# Fitting an antibody to a DUF4258 protein

An arginine on one of the target's strands meets the starting antibody through aromatic packing, hydrogen bonding and a salt bridge. The target is a DUF4258 domain-containing protein from Corynebacterium, possibly just one domain of it, and the binder is an antibody Fv. Every structure and binding outcome here comes from computer prediction, not measurement.

Target sequence: MAEQGIGPDNSVNYIAKGNPSRPPNYVAGITPHAQKRMAERGVSREQVIDAVAAPDRYLWSSENNTWNVARGNLRIAINNNAWVVTVIKLR

Starting antibody: VH: QVQLVQSGAEVKKPGSSVKVSCKASGGTFGLYAISWVRQAPGQGLEWMGGIVPFYEIINYAQKFQGRVTITADESTSTAYMELSSLRSEDTAVYYCARDIQDNIDLDGEVNYRLGIWGQGTTVTVSS VL: QSALTQPASVSASPGQSITISCTGTSSDIGGYNSVSWYQQHPGKAPKLLIFDVSNRPSGVSHRFSGSKSGNTASLTISGLQAEDEADYYCSSNAGKNRLVFGTGTKVTVL

Predicted complex (target, then binder):
Amino acid sequence: MAEQGIGPDNSVNYIAKGNPSRPPNYVAGITPHAQKRMAERGVSREQVIDAVAAPDRYLWSSENNTWNVARGNLRIAINNNAWVVTVIKLR
Amino acid sequence: QVQLVQSGAEVKKPGSSVKVSCKASGGTFGLYAISWVRQAPGQGLEWMGGIVPFYEIINYAQKFQGRVTITADESTSTAYMELSSLRSEDTAVYYCARDIQDNIDLDGEVNYRLGIWGQGTTVTVSS
Amino acid sequence: QSALTQPASVSASPGQSITISCTGTSSDIGGYNSVSWYQQHPGKAPKLLIFDVSNRPSGVSHRFSGSKSGNTASLTISGLQAEDEADYYCSSNAGKNRLVFGTGTKVTVL
Repeated sequence: MAEQGIGPDNSVNYIAKGNPSRPPNYVAGITPHAQKRMAERGVSREQVIDAVAAPDRYLWSSENNTWNVARGNLRIAINNNAWVVTVIKLR
Repeated sequence: QVQLVQSGAEVKKPGSSVKVSCKASGGTFGLYAISWVRQAPGQGLEWMGGIVPFYEIINYAQKFQGRVTITADESTSTAYMELSSLRSEDTAVYYCARDIQDNIDLDGEVNYRLGIWGQGTTVTVSS
Repeated sequence: QSALTQPASVSASPGQSITISCTGTSSDIGGYNSVSWYQQHPGKAPKLLIFDVSNRPSGVSHRFSGSKSGNTASLTISGLQAEDEADYYCSSNAGKNRLVFGTGTKVTVL
């Protein structure tokens, strides 16, 4: 079962039982896929690092074992080992 | 186990609007596409549009662009479809459906695989 | 985008195999590996049988199989049973971010 938490913007966040209550706040690595998406979408490493450090909100995906982090128009999937696995730029 | 429960049947007059709700339970909301599909009596399935709430991705079928509005409320795990300017040919069963896989990867494209379906909401538009 | 073309009806006796075709264009079936198949019994919501051409969701009988060649996808139902009598719809992601359904096929078990 997922547990809910409150992110920095008071949004509802889902927290899996026995999982950390929030995503990593640093980036240990970025997968080749995510790097490719960042290049295609004009997203810098600094933008990703800043978004992970100070997210507007986040949700845990039990099916993918990733945190989904939102900051401004960025959506970032990051696992509990602090590896970014995908990056999407909205708009 | 993910379940989708839709709001009850509606009888509407031409020219009015209808808003159907779809409450999800038993799974992560917001990361999966929720689609709306309708079926007129004796007819086939017709995709109207879909939403991926966390990613703020909303796509509409061209036929319904301008008349349909799809929204979601993550705090209540509920998606909504509103169809305006109703006509008699809008009489149908309206389904919501959730994808079996999340769509957070890839090129920002959504590939719809409607694995979990609500029970349907009958909307009757009588002249 | 036009609906994908399916035969209106197919019938066979119990134990036989049937194949339902779903024909589109290079802009949908031919260009994508996103074909799905749905089963719908009267008065019920559709049920996903096959996705991404040939994948079965958990809990779907191995009697259902899917394939694709060119602009035509196929659903094969082997060992036909009475409960297989239903309407069947294909679908494809037609270009970016849209879904289109086929015209539907009524399967009758004789």

Numbering is sequential along each chain and follows no antibody scheme. The arginine is target Arg75, contacted by heavy-chain Phe54, Tyr55 and Glu56 in CDR-H2. CDR-H1 rests against target Leu59, while CDR-H3 reaches target Asn64 and the helical Arg37 and Arg41. Each design mutates the working design, the best so far, and is compared with it.

## The heavy-chain loops and the target's strands

Q: What does heavy-chain Leu31Ile/Arg98Glu do?

A: Predicted binding is reduced. In CDR-H1, isoleucine keeps leucine's packing against target Leu59, Ser61 and Asn68. Position 98, at the base of CDR-H3, has no lasting target contact with either charge, so the contacts leave the loss unexplained.

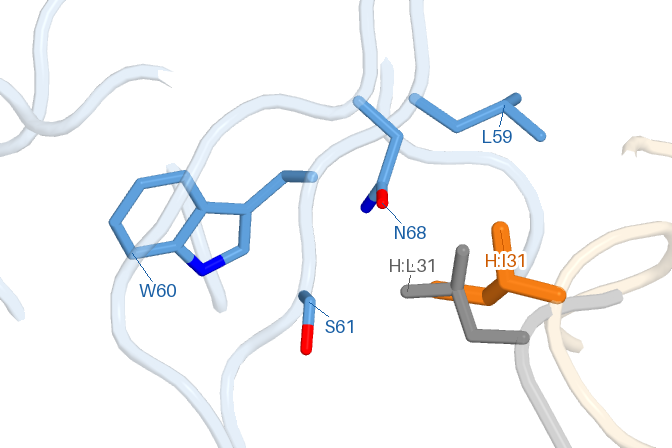
Heavy-chain Leu31Ile near target Leu59, Ser61 and Asn68, with the old side chain gray, the new one orange and target residues blue. Dashes in these pictures mark polar contacts in a single prediction; the text goes by what most predictions agree on, which may be fewer bonds.

Q: How does heavy-chain Thr28Gln/Asp102Tyr fare?

A: It scores below the working design. Position 28 in CDR-H1 stays off the target. In CDR-H3, Tyr102 trades aspartate's hydrogen bond to target Asn64 for packing on Ser61, Glu63 and Asn64, plus hydrogen bonds to Glu63 and Asn68. A busier interface need not score higher.

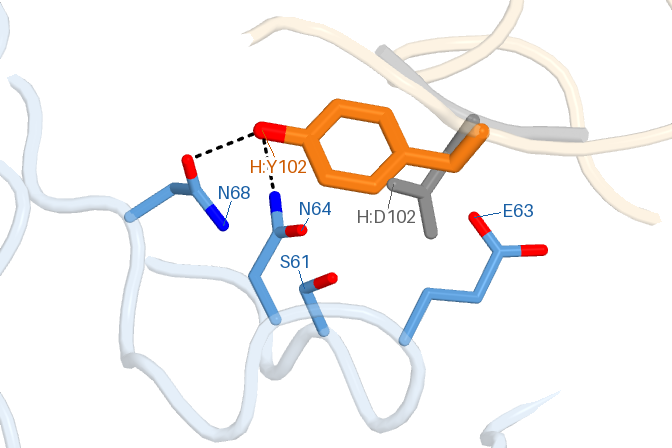
Heavy-chain Asp102Tyr beside target Ser61, Glu63, Asn64 and Asn68, with the old binder overlaid on the new pose.

Q: What about heavy-chain Tyr55Leu/Asp102Ser?

A: The pair is predicted to destabilize the complex. Leu55 still packs on target Arg75 but loses tyrosine's hydrogen bond to Asn68 and its contact with Ile88. Ser102 only grazes target Asn64. Either smaller side chain could be responsible.

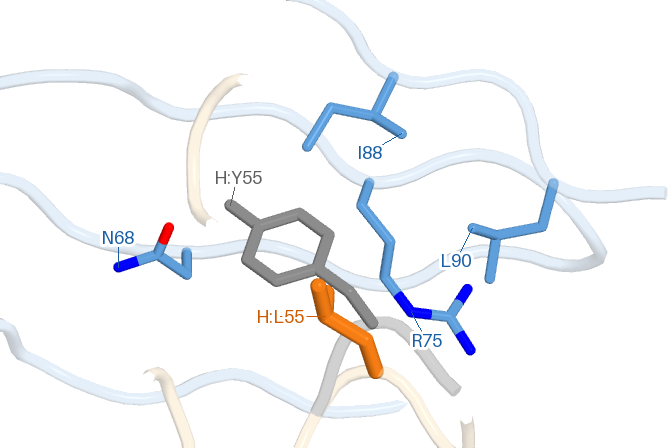
Heavy-chain Tyr55Leu near target Asn68, Arg75 and Ile88.

Q: What follows from heavy-chain Phe29Met/Glu56Asn?

A: Predicted binding is reduced, and the pose shifts. Neutral Asn56 gives up the salt bridge to target Arg75 and most of the packing on Leu90. The missing charge is a plausible cause, though position 29, which stays off the target, could affect CDR-H1's shape.

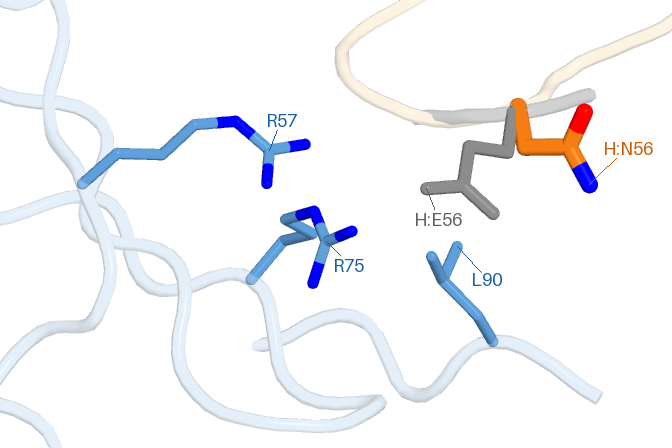
Heavy-chain Glu56Asn with target Arg57, Arg75 and Leu90.

Q: How does heavy-chain Thr28Asn/Tyr32Lys compare?

A: Predicted binding is essentially unchanged, and the working design stays. Both CDR-H1 positions gain contacts where they had no steady ones: Asn28 packs on target Leu59 and hydrogen-bonds to the Trp60 backbone, while Lys32 forms a salt bridge with Glu63. Exposed polar contacts may barely repay the cost of shedding water.

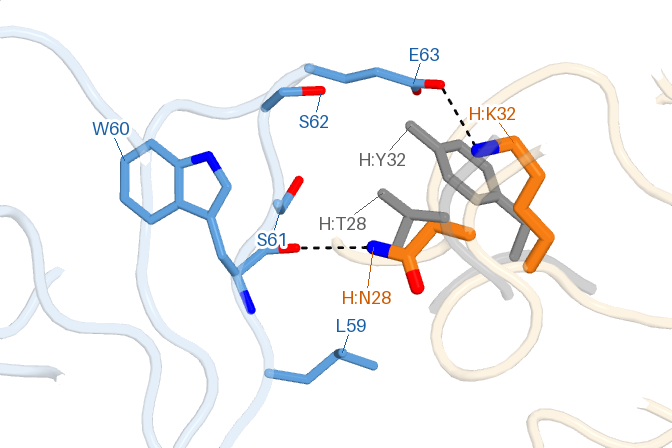
Heavy-chain Thr28Asn/Tyr32Lys near target Leu59, Trp60 and Glu63.

Q: What happens with heavy-chain Tyr32Asn/Phe54Tyr?

A: This design scores below the working design. Asn32, like the tyrosine, stays clear of the target. Phe54 lies against target Arg57, Leu59, Asn68, Val69, Ala70 and Arg75. Tyr54 adds hydrogen bonds to the Asn68 and Ala70 backbone but loses the Val69 packing, so its hydroxyl may fit poorly.

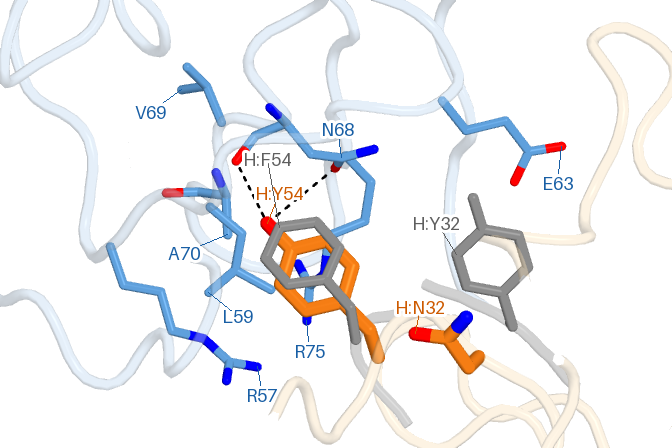
Heavy-chain Tyr32Asn/Phe54Tyr with target Leu59, Glu63, Asn68, Val69 and Ala70.

Q: Where does heavy-chain Thr28Val/Arg98Asp land?

A: It scores far below the working design, and the antibody cannot be placed with confidence. Neither original residue steadily touches the target, and there are no reliable new contacts to read. An acid at 98 might disturb CDR-H3, but Val28 could also contribute.

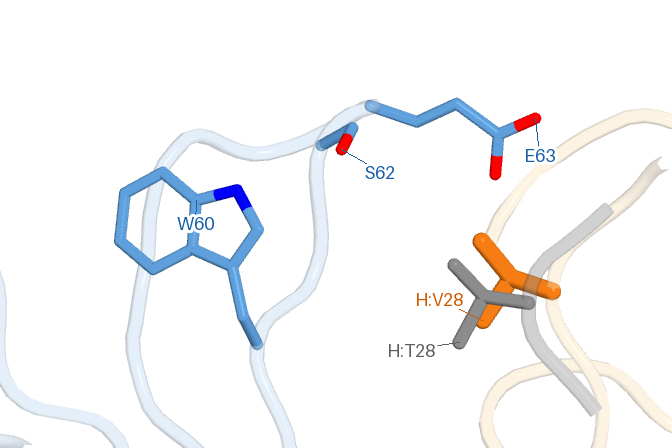
Heavy-chain Thr28Val near target Trp60, Ser62 and Glu63, with the variant overlaid on the earlier design's pose.

## CDR-H3 and the neighbouring loops

Q: What does heavy-chain Arg98Ile/Ile104Val change?

A: Predicted binding is about the same, so neither mutation is kept. Position 98 remains off the target and apparently does not need its positive charge. In CDR-H3, Ile104 brushes target Asn64 and Ile88, while the shorter valine brushes only Asn64.

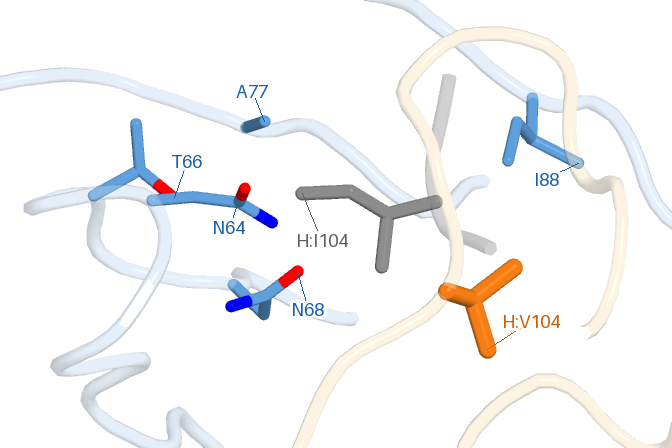
Heavy-chain Ile104Val near target Asn64 and Ile88.

Q: And heavy-chain Tyr55Phe/Arg98Ser?

A: It scores roughly level with the working design, which stays. Phe55 loses the hydrogen bond to target Asn68 and the Ile88 contact but packs on Asn68 and Arg75, suggesting the hydroxyl is dispensable. Ser98 makes no steady target contact.

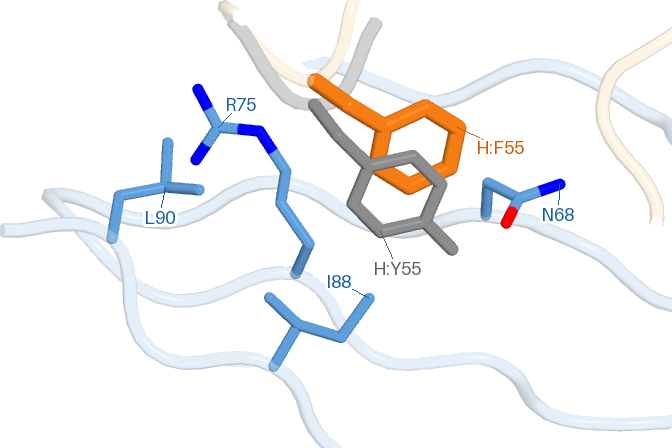
Heavy-chain Tyr55Phe beside target Asn68, Arg75 and Ile88.

Q: What is the effect of heavy-chain Asp105Ser?

A: Predicted binding is nearly unchanged, and the mutation is set aside. In this pose, CDR-H3's Asp105 only skims target Thr86, so there seems little to lose when serine drops that contact.

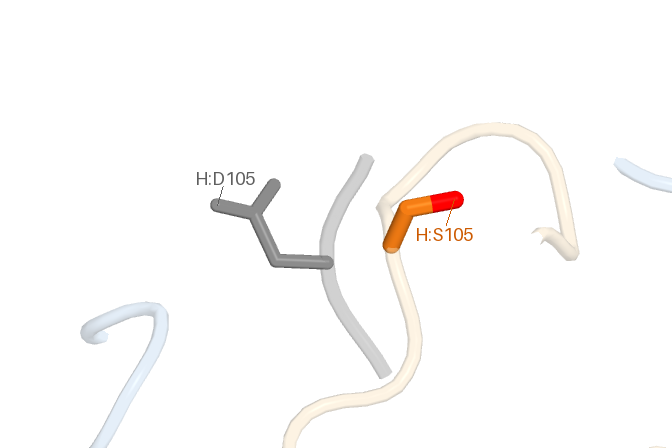
Heavy-chain Asp105Ser, with the old binder overlaid on the new pose and no target residue close enough to draw.

Q: How does heavy-chain Tyr32Gln/Phe54Tyr do?

A: It is predicted to destabilize the complex. Gln32 gains a hydrogen bond to target Glu63. Tyr54 bonds to the target backbone at Asn68 and Val69 but loses packing on Arg57, Val69 and Ala70. Both Tyr54 designs lose ground, which points toward the hydroxyl, although both also replace heavy-chain Tyr32.

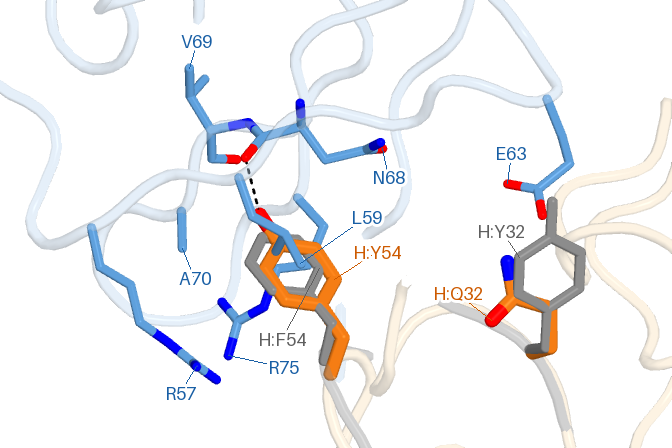
Heavy-chain Tyr32Gln/Phe54Tyr with target Arg57, Glu63, Asn68, Val69 and Ala70.

Q: What comes of heavy-chain Asp102Lys/Ile104Pro?

A: Predicted binding is reduced. Lys102 replaces the hydrogen bond to target Asn64 with packing on Ser61 and Asn64, and its backbone bonds to Glu63 without a salt bridge forming. Pro104 just reaches target Ile88 and may constrain the loop unhelpfully, but the two effects cannot be separated.

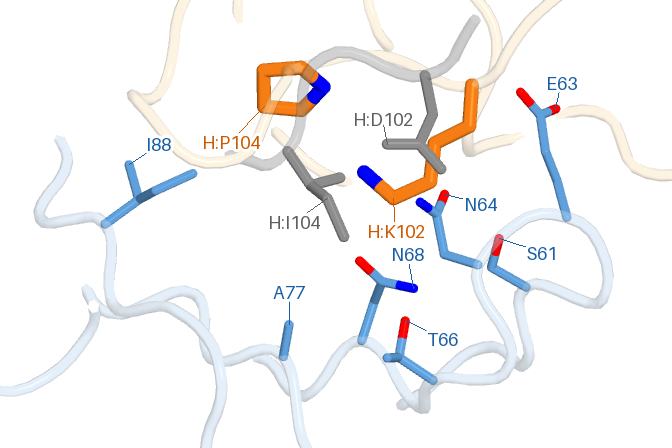
Heavy-chain Asp102Lys/Ile104Pro near target Ser61, Glu63, Asn64 and Ile88.

Q: What about heavy-chain Tyr55Phe/Asn103Phe?

A: The pair scores above the working design and replaces it. Phe55 exchanges tyrosine's hydrogen bond for packing on target Asn68, keeping Arg75 and Ile88. In CDR-H3, Phe103 also packs on target Ile88, where asparagine had no steady contact. The pose shifts, and heavy-chain Asp107 releases target Arg37 and Arg41. Since Tyr55Phe was neutral alongside Arg98Ser, covering the hydrophobic isoleucine with Phe103 is the likelier source of the gain, though it is not tested alone.

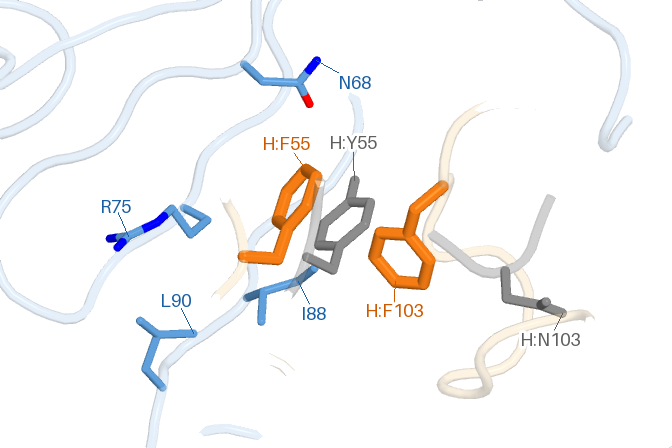
Heavy-chain Tyr55Phe/Asn103Phe with target Asn68, Arg75 and Ile88.

## Around the target's Glu63 loop and the interface rim

Q: How does heavy-chain Tyr32Lys/Asp102Glu fare?

A: Predicted binding is improved, and both mutations carry forward. In the shifted pose, Tyr32 hydrogen-bonds to target Glu63, and lysine makes this a salt bridge. Glu102 loses aspartate's bond to target Asn64, keeps the one to Ser61, and adds Ser61 packing and a bond to the Glu63 backbone. Lys32 may offset the repulsion between the two acids. Heavy-chain Glu56 also gains a salt bridge to target Arg57.

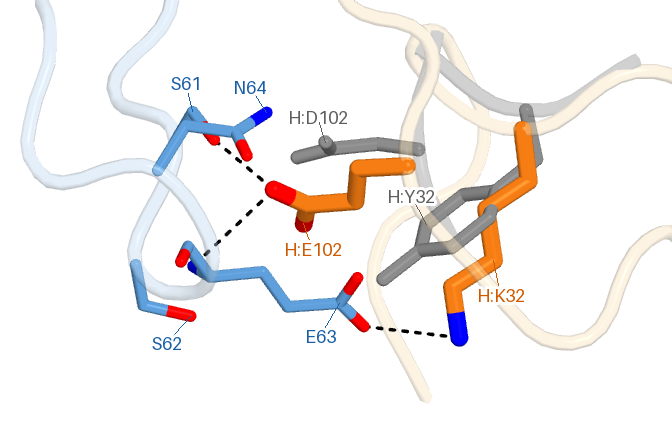
Heavy-chain Tyr32Lys/Asp102Glu beside target Ser61, Glu63 and Asn64.

Q: What does light-chain Lys96Asp do?

A: It is predicted to stabilize the complex and joins the working design. Neither residue at this CDR-L3 position steadily touches the target, yet heavy-chain Glu102 gains a hydrogen bond to the target's Ser62 backbone, and the heavy-chain Asp105 backbone gains one to target Thr86. The effect looks indirect, perhaps through loop positioning or attraction to an arginine-rich site.

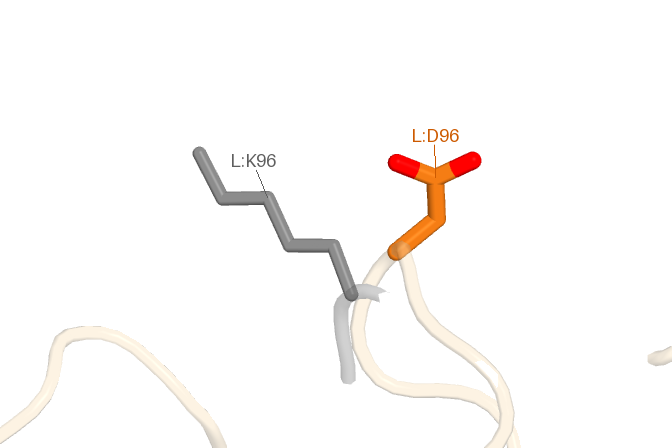
Light-chain Lys96Asp, with no target residue close enough to draw.

Q: Where does heavy-chain Gly30Ala/Glu102Asp land?

A: Predicted binding is about unchanged, so the working design stands. Ala30 in CDR-H1 grazes target Leu59 as glycine does. Asp102 keeps the Ser61 hydrogen bond, loses those to the Ser62 and Glu63 backbone, and sits near target Asp9 as well as Glu63. Either acid seems acceptable, which hints that Lys32 mattered more in the earlier gain.

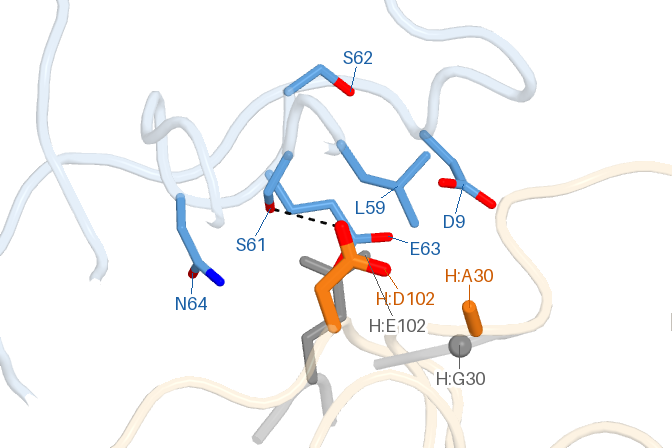
Heavy-chain Gly30Ala/Glu102Asp near target Asp9, Leu59, Ser61, Ser62 and Glu63.

Q: What happens with heavy-chain Phe55Gln/Asp105Gln?

A: It scores below the working design. Gln55 hydrogen-bonds to target Asn68 and Arg75 but loses the ring's packing on Asn68 and Ile88. Asp105 by now forms salt bridges with target Arg37 and Arg41, which glutamine abandons for hydrogen bonds to Asn64 and Thr66. Losing either the ring or the charge could explain the drop.

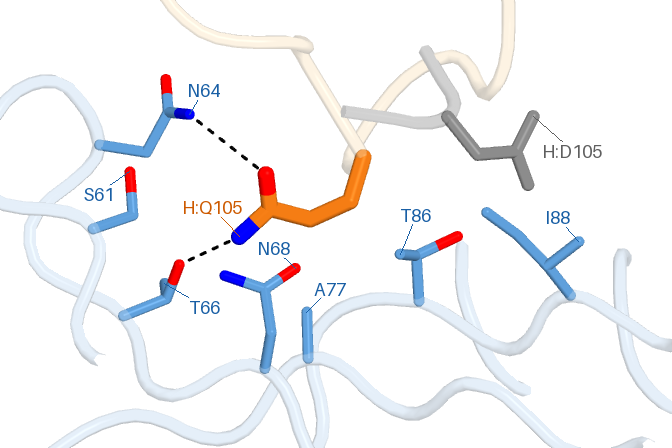
Heavy-chain Asp105Gln among target Asn64, Thr66, Ala77 and Thr86.

Q: How does heavy-chain Thr28Lys compare?

A: Predicted binding is practically unchanged, and threonine stays. Lysine swaps packing on target Leu59 for a hydrogen bond to the Trp60 backbone, apparently an even trade.

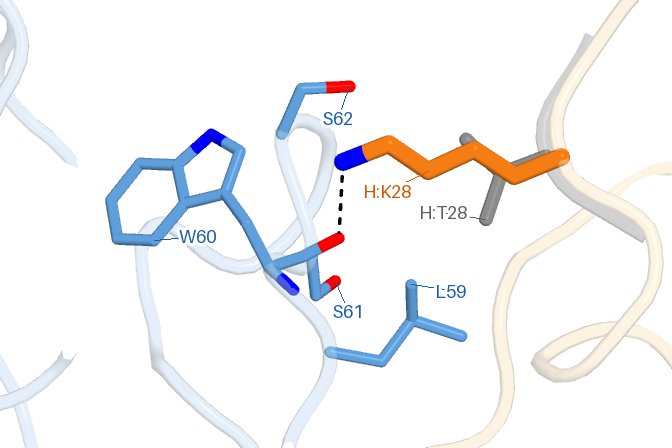
Heavy-chain Thr28Lys near target Leu59 and Trp60.

## The assembled interface

The best design carries heavy-chain Tyr32Lys/Tyr55Phe/Asp102Glu/Asn103Phe and light-chain Lys96Asp. It scores far above the starting antibody, with a confidently predicted interface.

Final sequence: VH: QVQLVQSGAEVKKPGSSVKVSCKASGGTFGLKAISWVRQAPGQGLEWMGGIVPFFEIINYAQKFQGRVTITADESTSTAYMELSSLRSEDTAVYYCARDIQEFIDLDGEVNYRLGIWGQGTTVTVSS VL: QSALTQPASVSASPGQSITISCTGTSSDIGGYNSVSWYQQHPGKAPKLLIFDVSNRPSGVSHRFSGSKSGNTASLTISGLQAEDEADYYCSSNAGDNRLVFGTGTKVTVL

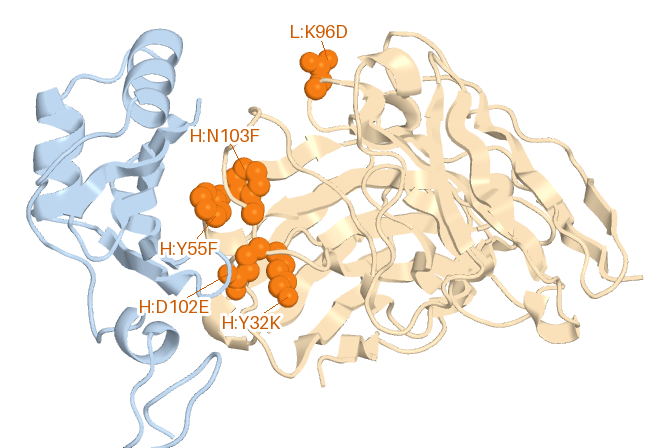
The final complex, with the target pale blue, the binder pale orange and side chains that differ from the start as orange spheres.

The predictions favor aromatic packing across the target's strands: heavy-chain Phe54 over target Leu59, Val69 and Ala70, and heavy-chain Phe55 and Phe103 against target Ile88. Heavy-chain Leu31 adds packing on target Leu59 and Ser61.

Around that core, they favor matched charges. Heavy-chain Glu56 meets target Arg57 and Arg75, heavy-chain Lys32 meets target Glu63, and heavy-chain Asp105 meets target Arg37 and Arg41, though only in the later pose. Heavy-chain position 102 does best with an acid that hydrogen-bonds to target Ser61, despite nearby Glu63. Light-chain position 96 favors aspartate over lysine without any steady contact.

The predictions argue against tyrosine at heavy-chain 54, leucine or glutamine at 55, asparagine at 56, acids at 98, and tyrosine, serine or lysine at 102. Each of these appears only alongside another mutation, so treat them as cautions, not isolated effects.